# Reviewing a minibinder interface on the protease Prp

A loop tyrosine marks one end of the site on Prp, a ribosomal processing cysteine protease from Synergistales. Beside it stretches a helical surface made largely of small and aliphatic residues.

Target sequence: MTEISVGLKDGKKVALVAAGHTGFSGRGSDVVCAGVSALVQALFYGFQEVLKEKGLRSAIDGEKTKMSLDWSACPSQAGDVIAETVIGSLKEIARVYPDHVRILEVHVNELDF

Starting binder, 66 residues: MEDEEEISEEVFEFLKAFRRKVKEVIEEIEENGEEEDEEVRPFYYILKKIVKFVEEAIEEYRRRRA

Predicted structure:
Amino acid sequence: MTEISVGLKDGKKVALVAAGHTGFSGRGSDVVCAGVSALVQALFYGFQEVLKEKGLRSAIDGEKTKMSLDWSACPSQAGDVIAETVIGSLKEIARVYPDHVRILEVHVNELDF
Amino acid sequence: MEDEEEISEEVFEFLKAFRRKVKEVIEEIEENGEEEDEEVRPFYYILKKIVKFVEEAIEEYRRRRA
């Protein structure tokens, strides 16, 4: 089970925390989990490598199998498109595979980084 | 903004990278022969739908800049 918490601020998605089987372990033959992990990594890539945002905050906690990304300090139209593309794709998967991935949207101040 | 008139070159670059990443997962499923597995098959078709949507977005943006 991968739990994805999306942080909202003023109706915009500004942060994401992924916890559980997100790709830290690349667990087994579960291709759904591998695909979810690939999409989360694509989000990080978009902000870190494509946009190269300087105000970006990110963390990886291998012990808790947790990854977080916070782009609230560097709002951009390109970042919004990247976030909506990846999160929208994750929502498609979660709708069909609720036992593999669950998505929650909460205020960014409620996120457990 | 419902009328985003321009995709930045950065978003266009991202969309191409995203398509490649999703295609890699699709190809892995096909290499393992899992596309007809009852548990994997819906996931396989979700991924193909995502790629098709992204490819249409890429082509639409390329057409506008031509």

All structures and outcomes here came from computational prediction, and none from experiment.

The binder's first helix ran from the target's Leu51 to its Val31, and its second helix lay against the target's Ser89 to Tyr97. Each variant was made from the current lead and compared with it, beginning with the starting design. Changed residues always belong to the binder, and the partners they touch belong to the target.

## The Tyr97 pocket and the first helix

The first variant changed Ile7 to Lys and Phe43 to Ile. Ile7, in a loop, had no lasting partner, while Phe43, on the second helix, filled a pocket formed by Val31, Val32, Ile93 and Tyr97. The pair was predicted to destabilize the complex greatly. Ile43 kept those partners and the backbone hydrogen bond to Tyr97, Lys7 grazed Gln77 and Ala78, and binder Glu39 gained a hydrogen bond to the Gly28 backbone. These contacts did not explain the loss, though a β-branched isoleucine might suit the pocket poorly.

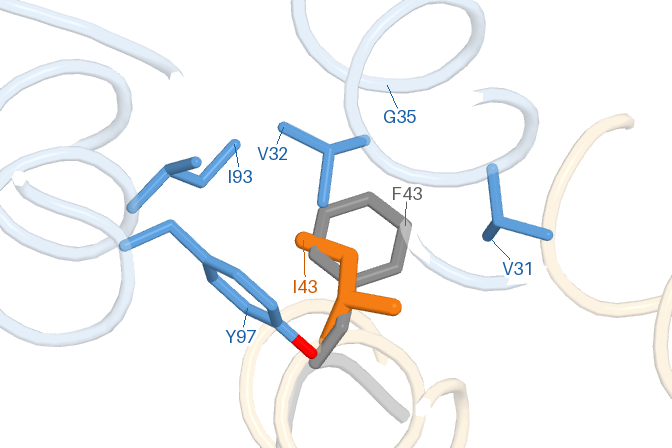
Phe43 to Ile beside target Val31, Val32, Ile93 and Tyr97, with the old side chain gray, the new one orange and target residues blue. The close-ups each come from a single predicted structure, whose polar contacts are dashed; the text goes by what most predictions agree on, which may be fewer bonds.

Next came Glu4 to Gln, in a loop clear of the target, and Ala17 to Arg, on the first helix against Tyr45. The model predicted strong destabilization. Gln4 remained free and Arg17 still met Tyr45, so a long, charged side chain may have been a poor match for that aromatic patch.

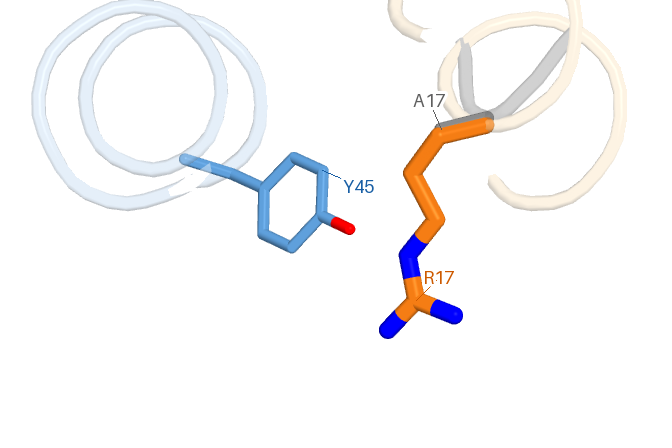
Ala17 to Arg beside target Tyr45.

Glu4 to Tyr was combined with Phe18 to Ser, replacing a first-helix ring that lay against Leu39, Ala42, Thr85 and Val86. This variant was predicted to destabilize the complex severely. It could not be placed reliably on the target, plausibly because a small, polar serine left a hydrophobic surface uncovered.

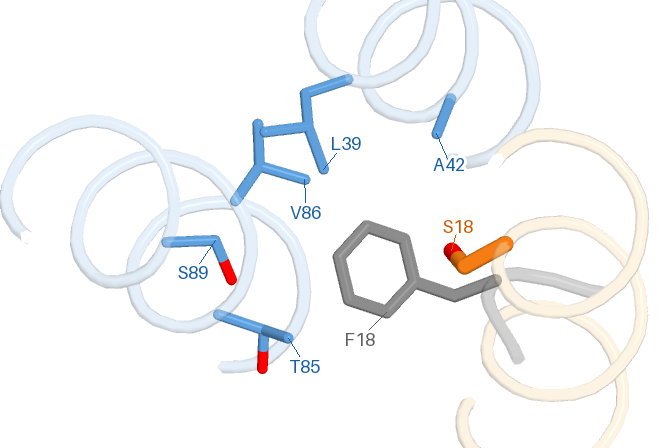
Phe18 to Ser near target Leu39, Ala42, Thr85 and Val86.

## The hydrophobic faces of both helices

Ile29 to Met altered a first-helix contact with Val31, and the accompanying Ile46 to Tyr altered a second-helix contact with Glu92, Ile93 and Val96. A large destabilization was predicted. No dependable binding arrangement emerged. Tyrosine may have been too bulky against the target helix, but the methionine could also have contributed.

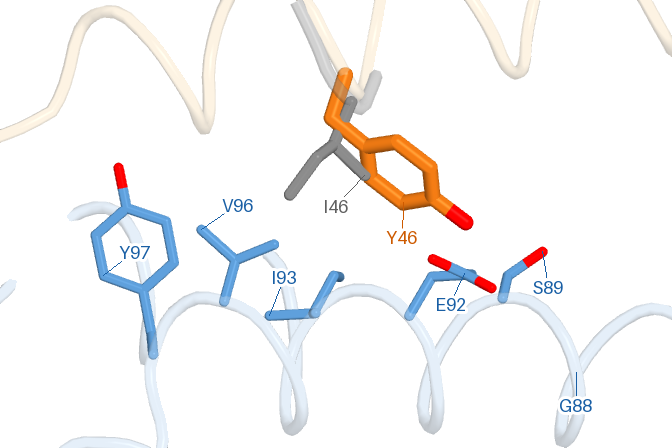
Ile46 to Tyr near target Glu92, Ile93 and Val96.

Another variant changed Phe14 to His and Ile50 to Asn. On the first helix, Phe14 had covered Gly46, Ile82, Thr85 and Val86, and on the second, Ile50 had rested against Ser89. The complex was predicted to be far less stable. Its geometry was uncertain, and making both positions polar probably sacrificed hydrophobic burial.

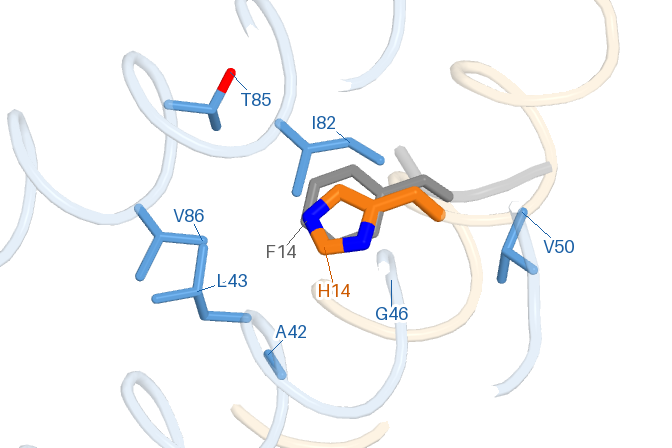
Phe14 to His near target Gly46, Ile82, Thr85 and Val86.

Ala17 to Phe and Lys21 to Arg changed successive turns of the first helix, which had touched Tyr45 and Ala38, respectively. Together they were predicted to stabilize the complex, and this variant became the current lead. Phe17 reached Ala42 as well as Tyr45, whereas Arg21 only brushed Ala38. Binder Glu13 lost its contact with Val50, and binder Lys49 lost its salt bridge to Glu92. A ring covering more nonpolar surface was a plausible source of the gain, although the two changes were not separated.

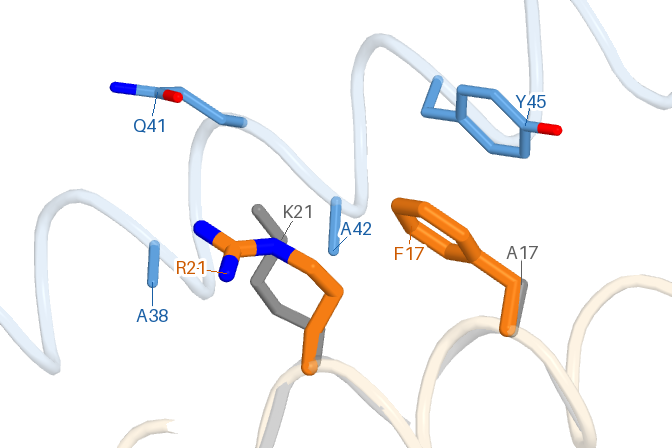
Ala17 to Phe and Lys21 to Arg beside target Ala38, Gln41, Ala42 and Tyr45.

## The surfaces around Tyr97 and Tyr45

Phe43 to Tyr, in the Tyr97 pocket, was paired with Ile46 to Trp, opposite Glu92, Ile93 and Val96. The prediction was a sharp destabilization of the complex. The model could not settle on a placement, which suggested that these neighboring positions lacked room for the added bulk.

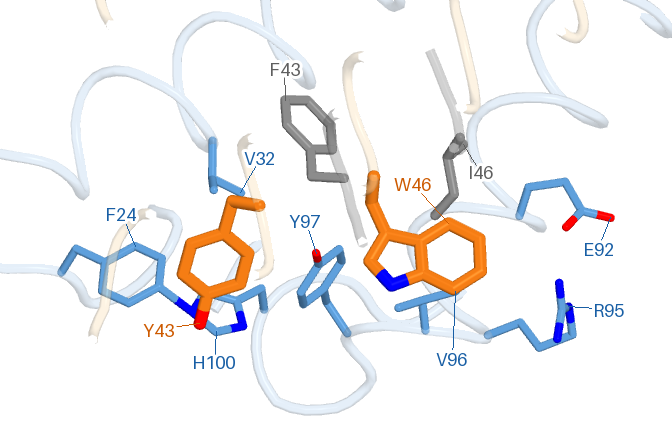
Phe43 to Tyr and Ile46 to Trp near target Val32, Glu92, Val96 and Tyr97.

Phe17 to Tyr added a hydroxyl to the ring over Ala42 and Tyr45, while Phe43 to Leu removed the ring from the Tyr97 pocket. This combination was predicted to stabilize the complex and took over as the current lead. Both residues kept their partners, including the backbone hydrogen bond from position 43. Binder Phe14 gained Ala42, and Arg21 settled against Ala38 and hydrogen-bonded to Gln41. Leucine, smaller than phenylalanine and more comfortable in a helix than isoleucine, may have let the binder seat better.

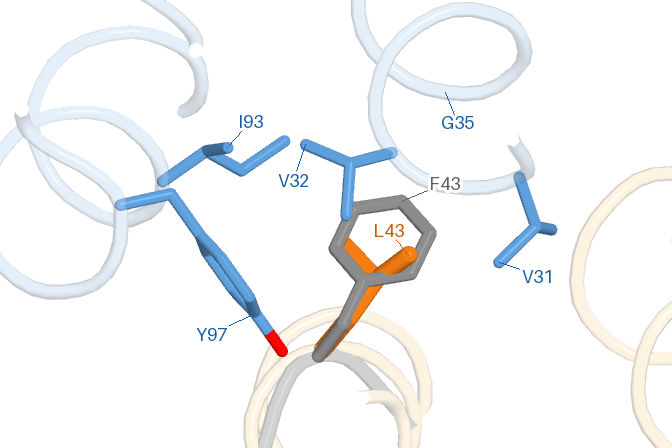
Phe43 to Leu among target Val31, Val32, Gly35, Ile93 and Tyr97.

## The middle of the first helix

Phe14 to Met came with Arg21 to Lys. The ring had spanned Ala42, Gly46, Val50, Ile82, Thr85 and Val86, and the arginine had engaged Ala38 and Gln41. The changes were predicted to destabilize the complex substantially. Lys21 kept the hydrogen bond to Gln41 but left Ala38. Met14 shifted toward Leu51 and Ala78 and abandoned Ala42, Thr85 and Val86, suggesting that a flexible chain could not fill the hollow above the glycine as a flat ring had.

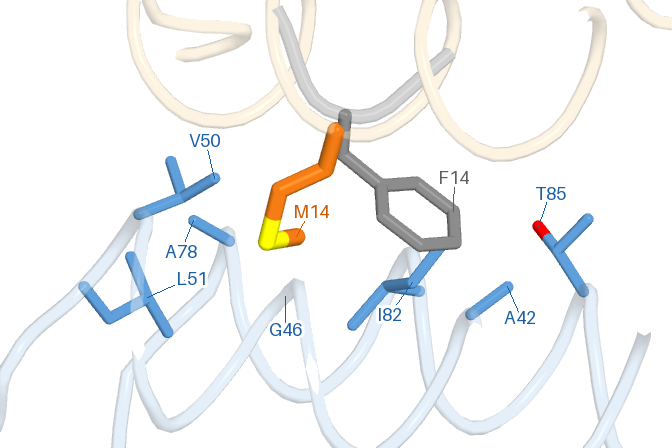
Phe14 to Met among target Ala42, Gly46, Val50, Leu51, Ala78, Ile82 and Thr85.

Tyr17 to Phe took the hydroxyl off the ring at Ala42 and Tyr45, and Phe18 to Leu trimmed the side chain touching Leu39, Ala42 and Thr85. Stabilization was predicted, so both changes were carried into the current lead. Phe17 held the same partners, and Leu18 touched only Ala42. Binder Glu10 and Glu13 gained Val50 as Phe14 lost it, and binder Val25 gained Ala34. A smaller but still hydrophobic residue at 18 may have allowed the helix to settle more evenly.

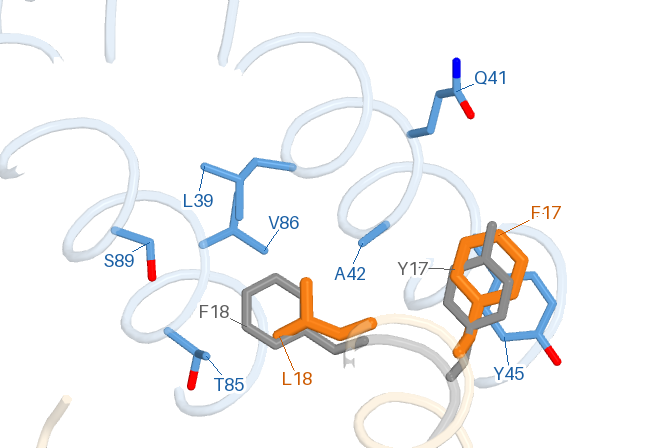
Phe18 to Leu and Tyr17 to Phe near target Leu39, Ala42, Tyr45 and Thr85.

## The Val31 end of the site

Arg21 to Lys was then tried with Glu28 to Leu, at first-helix positions that in this lead touched Ala38 and Val31, respectively. Predicted stability was essentially unchanged, and neither change was kept. Both contacts persisted, and Lys21 hydrogen-bonded to Gln41. Either basic residue seemed acceptable at 21, which pointed to Met14 as the cause of the earlier loss.

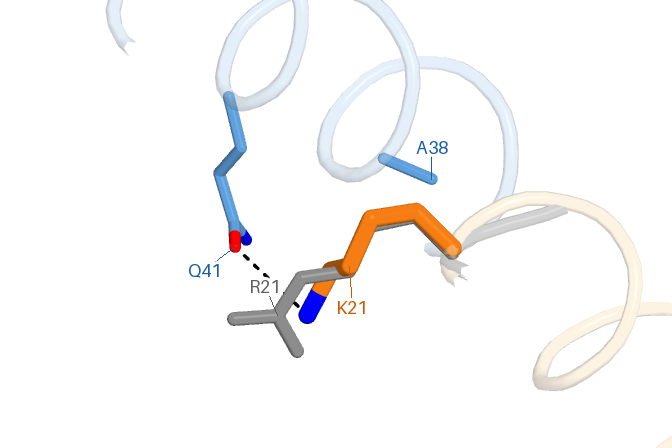
Arg21 to Lys beside target Ala38 and Gln41.

Glu39 to Arg changed a loop residue whose backbone bonded to Tyr97, and Leu43 to Ala shortened the side chain in the adjoining pocket. The variant was predicted to destabilize the complex. Both backbone hydrogen bonds survived, but Ala43 no longer reached Val31, Val32 or Ile93, and binder Val25 lost Gly35. An underfilled pocket was the likelier cause, though the charge reversal was not tested separately.

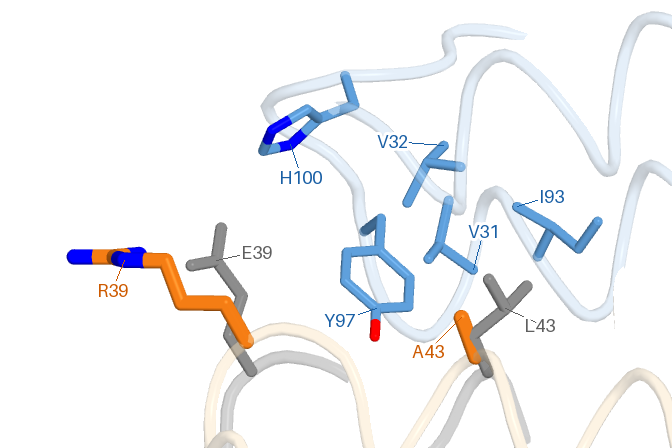
Leu43 to Ala and Glu39 to Arg near target Val31, Val32, Ile93, Tyr97 and His100.

## The Gly46 hollow and the rim

Glu10 to Asp shortened a first-helix residue lying against Val50 and Leu51, alongside Phe14 to Met in the Gly46 hollow. The computed result was a much less stable complex. Asp10 retained both partners, while Met14 again traded Ala42, Thr85 and Val86 for Val50, Leu51 and Ala78, making it the more probable cause.

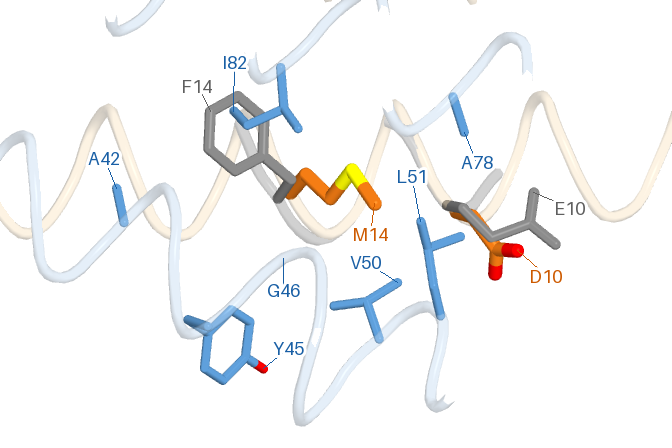
Phe14 to Met and Glu10 to Asp near target Ala42, Gly46, Val50, Leu51 and Ile82.

Phe14 to Met, at the same hollow, was also paired with Glu2 to Val, in the loop that stayed clear of the target. Heavy destabilization was again predicted. Val2 touched nothing consistently and Met14 shifted as before, strengthening the case that the ring mattered.

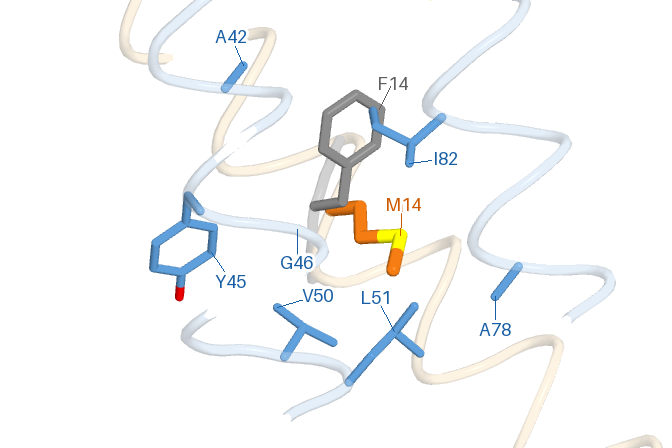
Phe14 to Met near target Ala42, Gly46, Val50, Leu51, Ala78 and Ile82.

Asp3 to Thr, in that loop, and Asn32 to Lys, at the end of the first helix, changed residues without regular partners. They were predicted neither to stabilize nor to destabilize the complex appreciably, and the current lead stood. Thr3 stayed free, and Lys32 only skimmed Asp30 and Val31, apparently too lightly to matter.

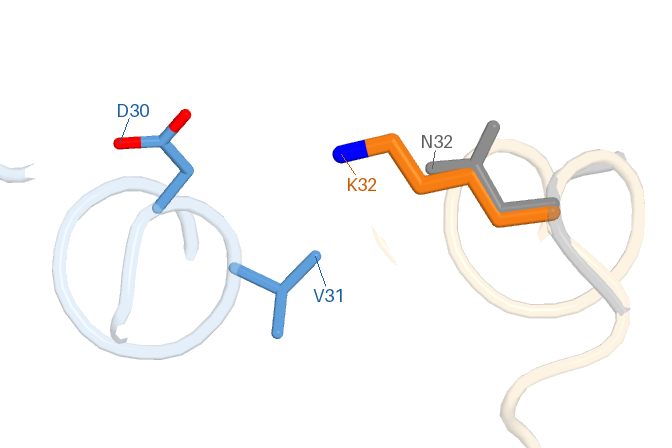
Asn32 to Lys near target Asp30 and Val31.

Glu2 to Val, away from the target, was next combined with Glu10 to Asp, against Val50 and Leu51. The predicted complex was about as stable as the current lead, which was retained. Val2 remained free and Asp10 kept its partners. Since each change had accompanied Met14 in a strongly destabilized model, their neutrality together placed those losses on the methionine.

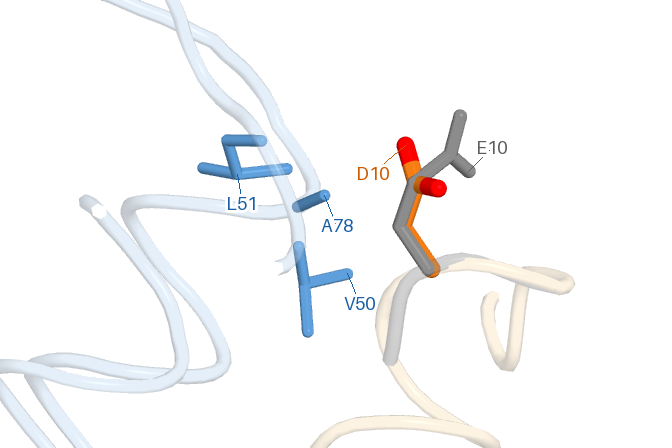
Glu10 to Asp near target Val50, Leu51 and Ala78.

## The start of the second helix and its neighbors

Phe17 to Met replaced the ring over Ala42 and Tyr45, and Pro42 to Ser replaced a proline that met Val96 and Tyr97 near the start of the second helix. This pair was predicted to destabilize the complex considerably. Met17 kept its partners, but Ser42 lost Val96. Binder Glu10 and Glu13 left Val50, and Leu18 left Ala42, which Arg21 now touched. Losing either rigid side chain could have loosened the fit.

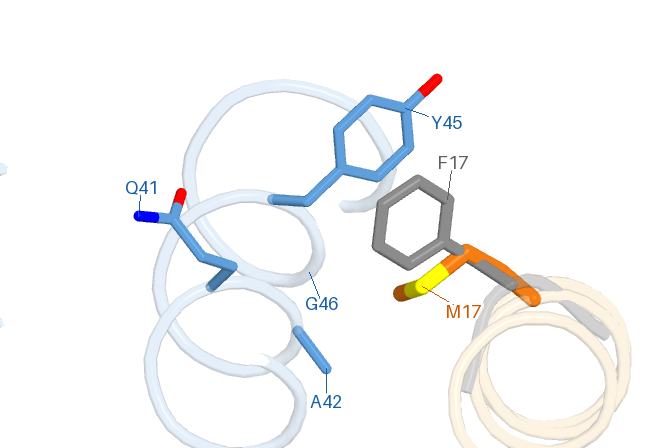
Phe17 to Met beside target Gln41, Ala42, Tyr45 and Gly46.

Val25 to Met lengthened a first-helix residue facing Ala34 and Gly35, while Pro42 to Val altered the contact with Val96 and Tyr97. A major destabilization was predicted. The binder's position became unreliable. Methionine may have crowded a close approach between helices, or the second helix may have needed its proline.

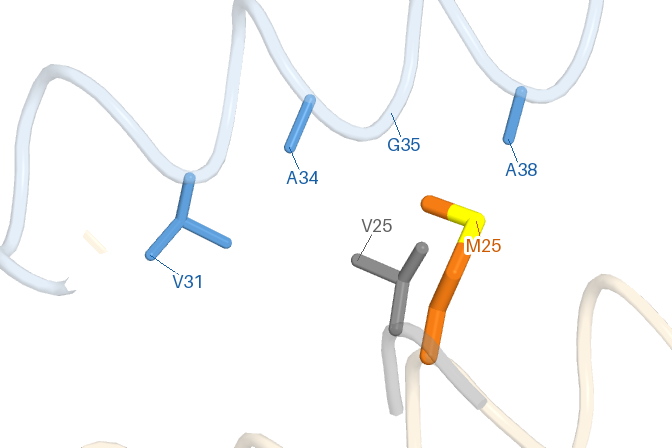
Val25 to Met near target Val31, Ala34, Gly35 and Ala38.

Leu43 to Tyr, in the Tyr97 pocket, was tested with Lys49 to Arg, at a second-helix position that formed a salt bridge with Glu92 in this lead. The complex was predicted to be destabilized by a wide margin. Tyr43 kept the pocket contacts and added hydrogen bonds to the Val31 and Gly35 backbone, yet binder Leu18 lost Ala42 and Pro42 lost Val96. Arg49 kept the salt bridge but came close to Arg95. Crowding, charge repulsion or both may have outweighed the new bonds.

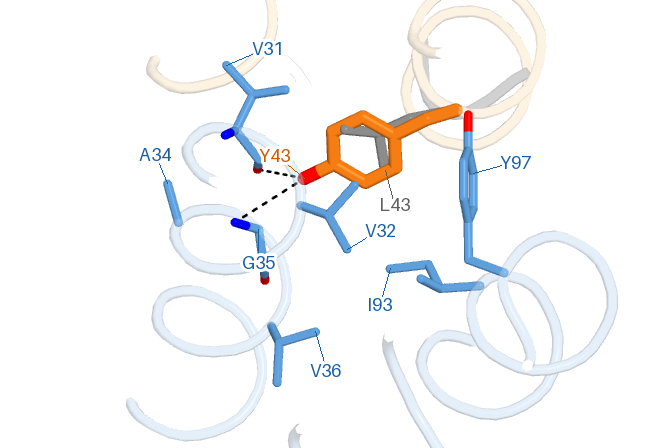
Leu43 to Tyr among target Val31, Val32, Gly35, Ile93 and Tyr97.

## The whole interface

The best design differed from the start by Ala17 to Phe, Phe18 to Leu, Lys21 to Arg and Phe43 to Leu. It was predicted to form a far more stable complex, with a confidently modelled interface.

Final sequence: MEDEEEISEEVFEFLKFLRRRVKEVIEEIEENGEEEDEEVRPLYYILKKIVKFVEEAIEEYRRRRA

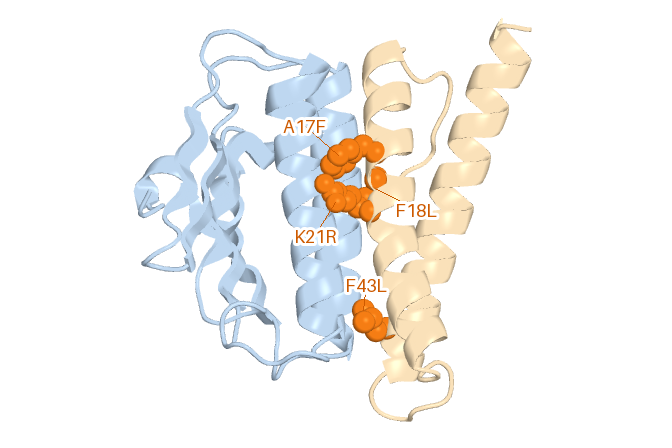
The final complex, with the target pale blue, the binder pale orange and side chains that differ from the start as orange spheres.

The predictions favored hydrophobic side chains sized to each part of the site. The firmest preference was for phenylalanine at binder position 14, over the target's Gly46. They also favored an aromatic ring at 17 against Tyr45, leucine at 18 against Ala42, and leucine at 43 in the pocket of Val31, Val32, Ile93 and Tyr97, with backbone hydrogen bonds to Tyr97 from positions 39 and 43. Binder Val25, Ile29, Pro42, Ile46 and Ile50 appeared worth keeping, though each was only changed together with another interface residue. Position 21 accepted arginine or lysine, and position 10 either acidic residue.

The predictions argued against methionine or histidine at 14, arginine or methionine at 17, serine at 18, and alanine, isoleucine or tyrosine at 43. Larger aromatics at 46 and arginine at 49, near the target's Arg95, also warranted caution. Apart from methionine at 14, these warnings rested on paired changes whose effects were not separated.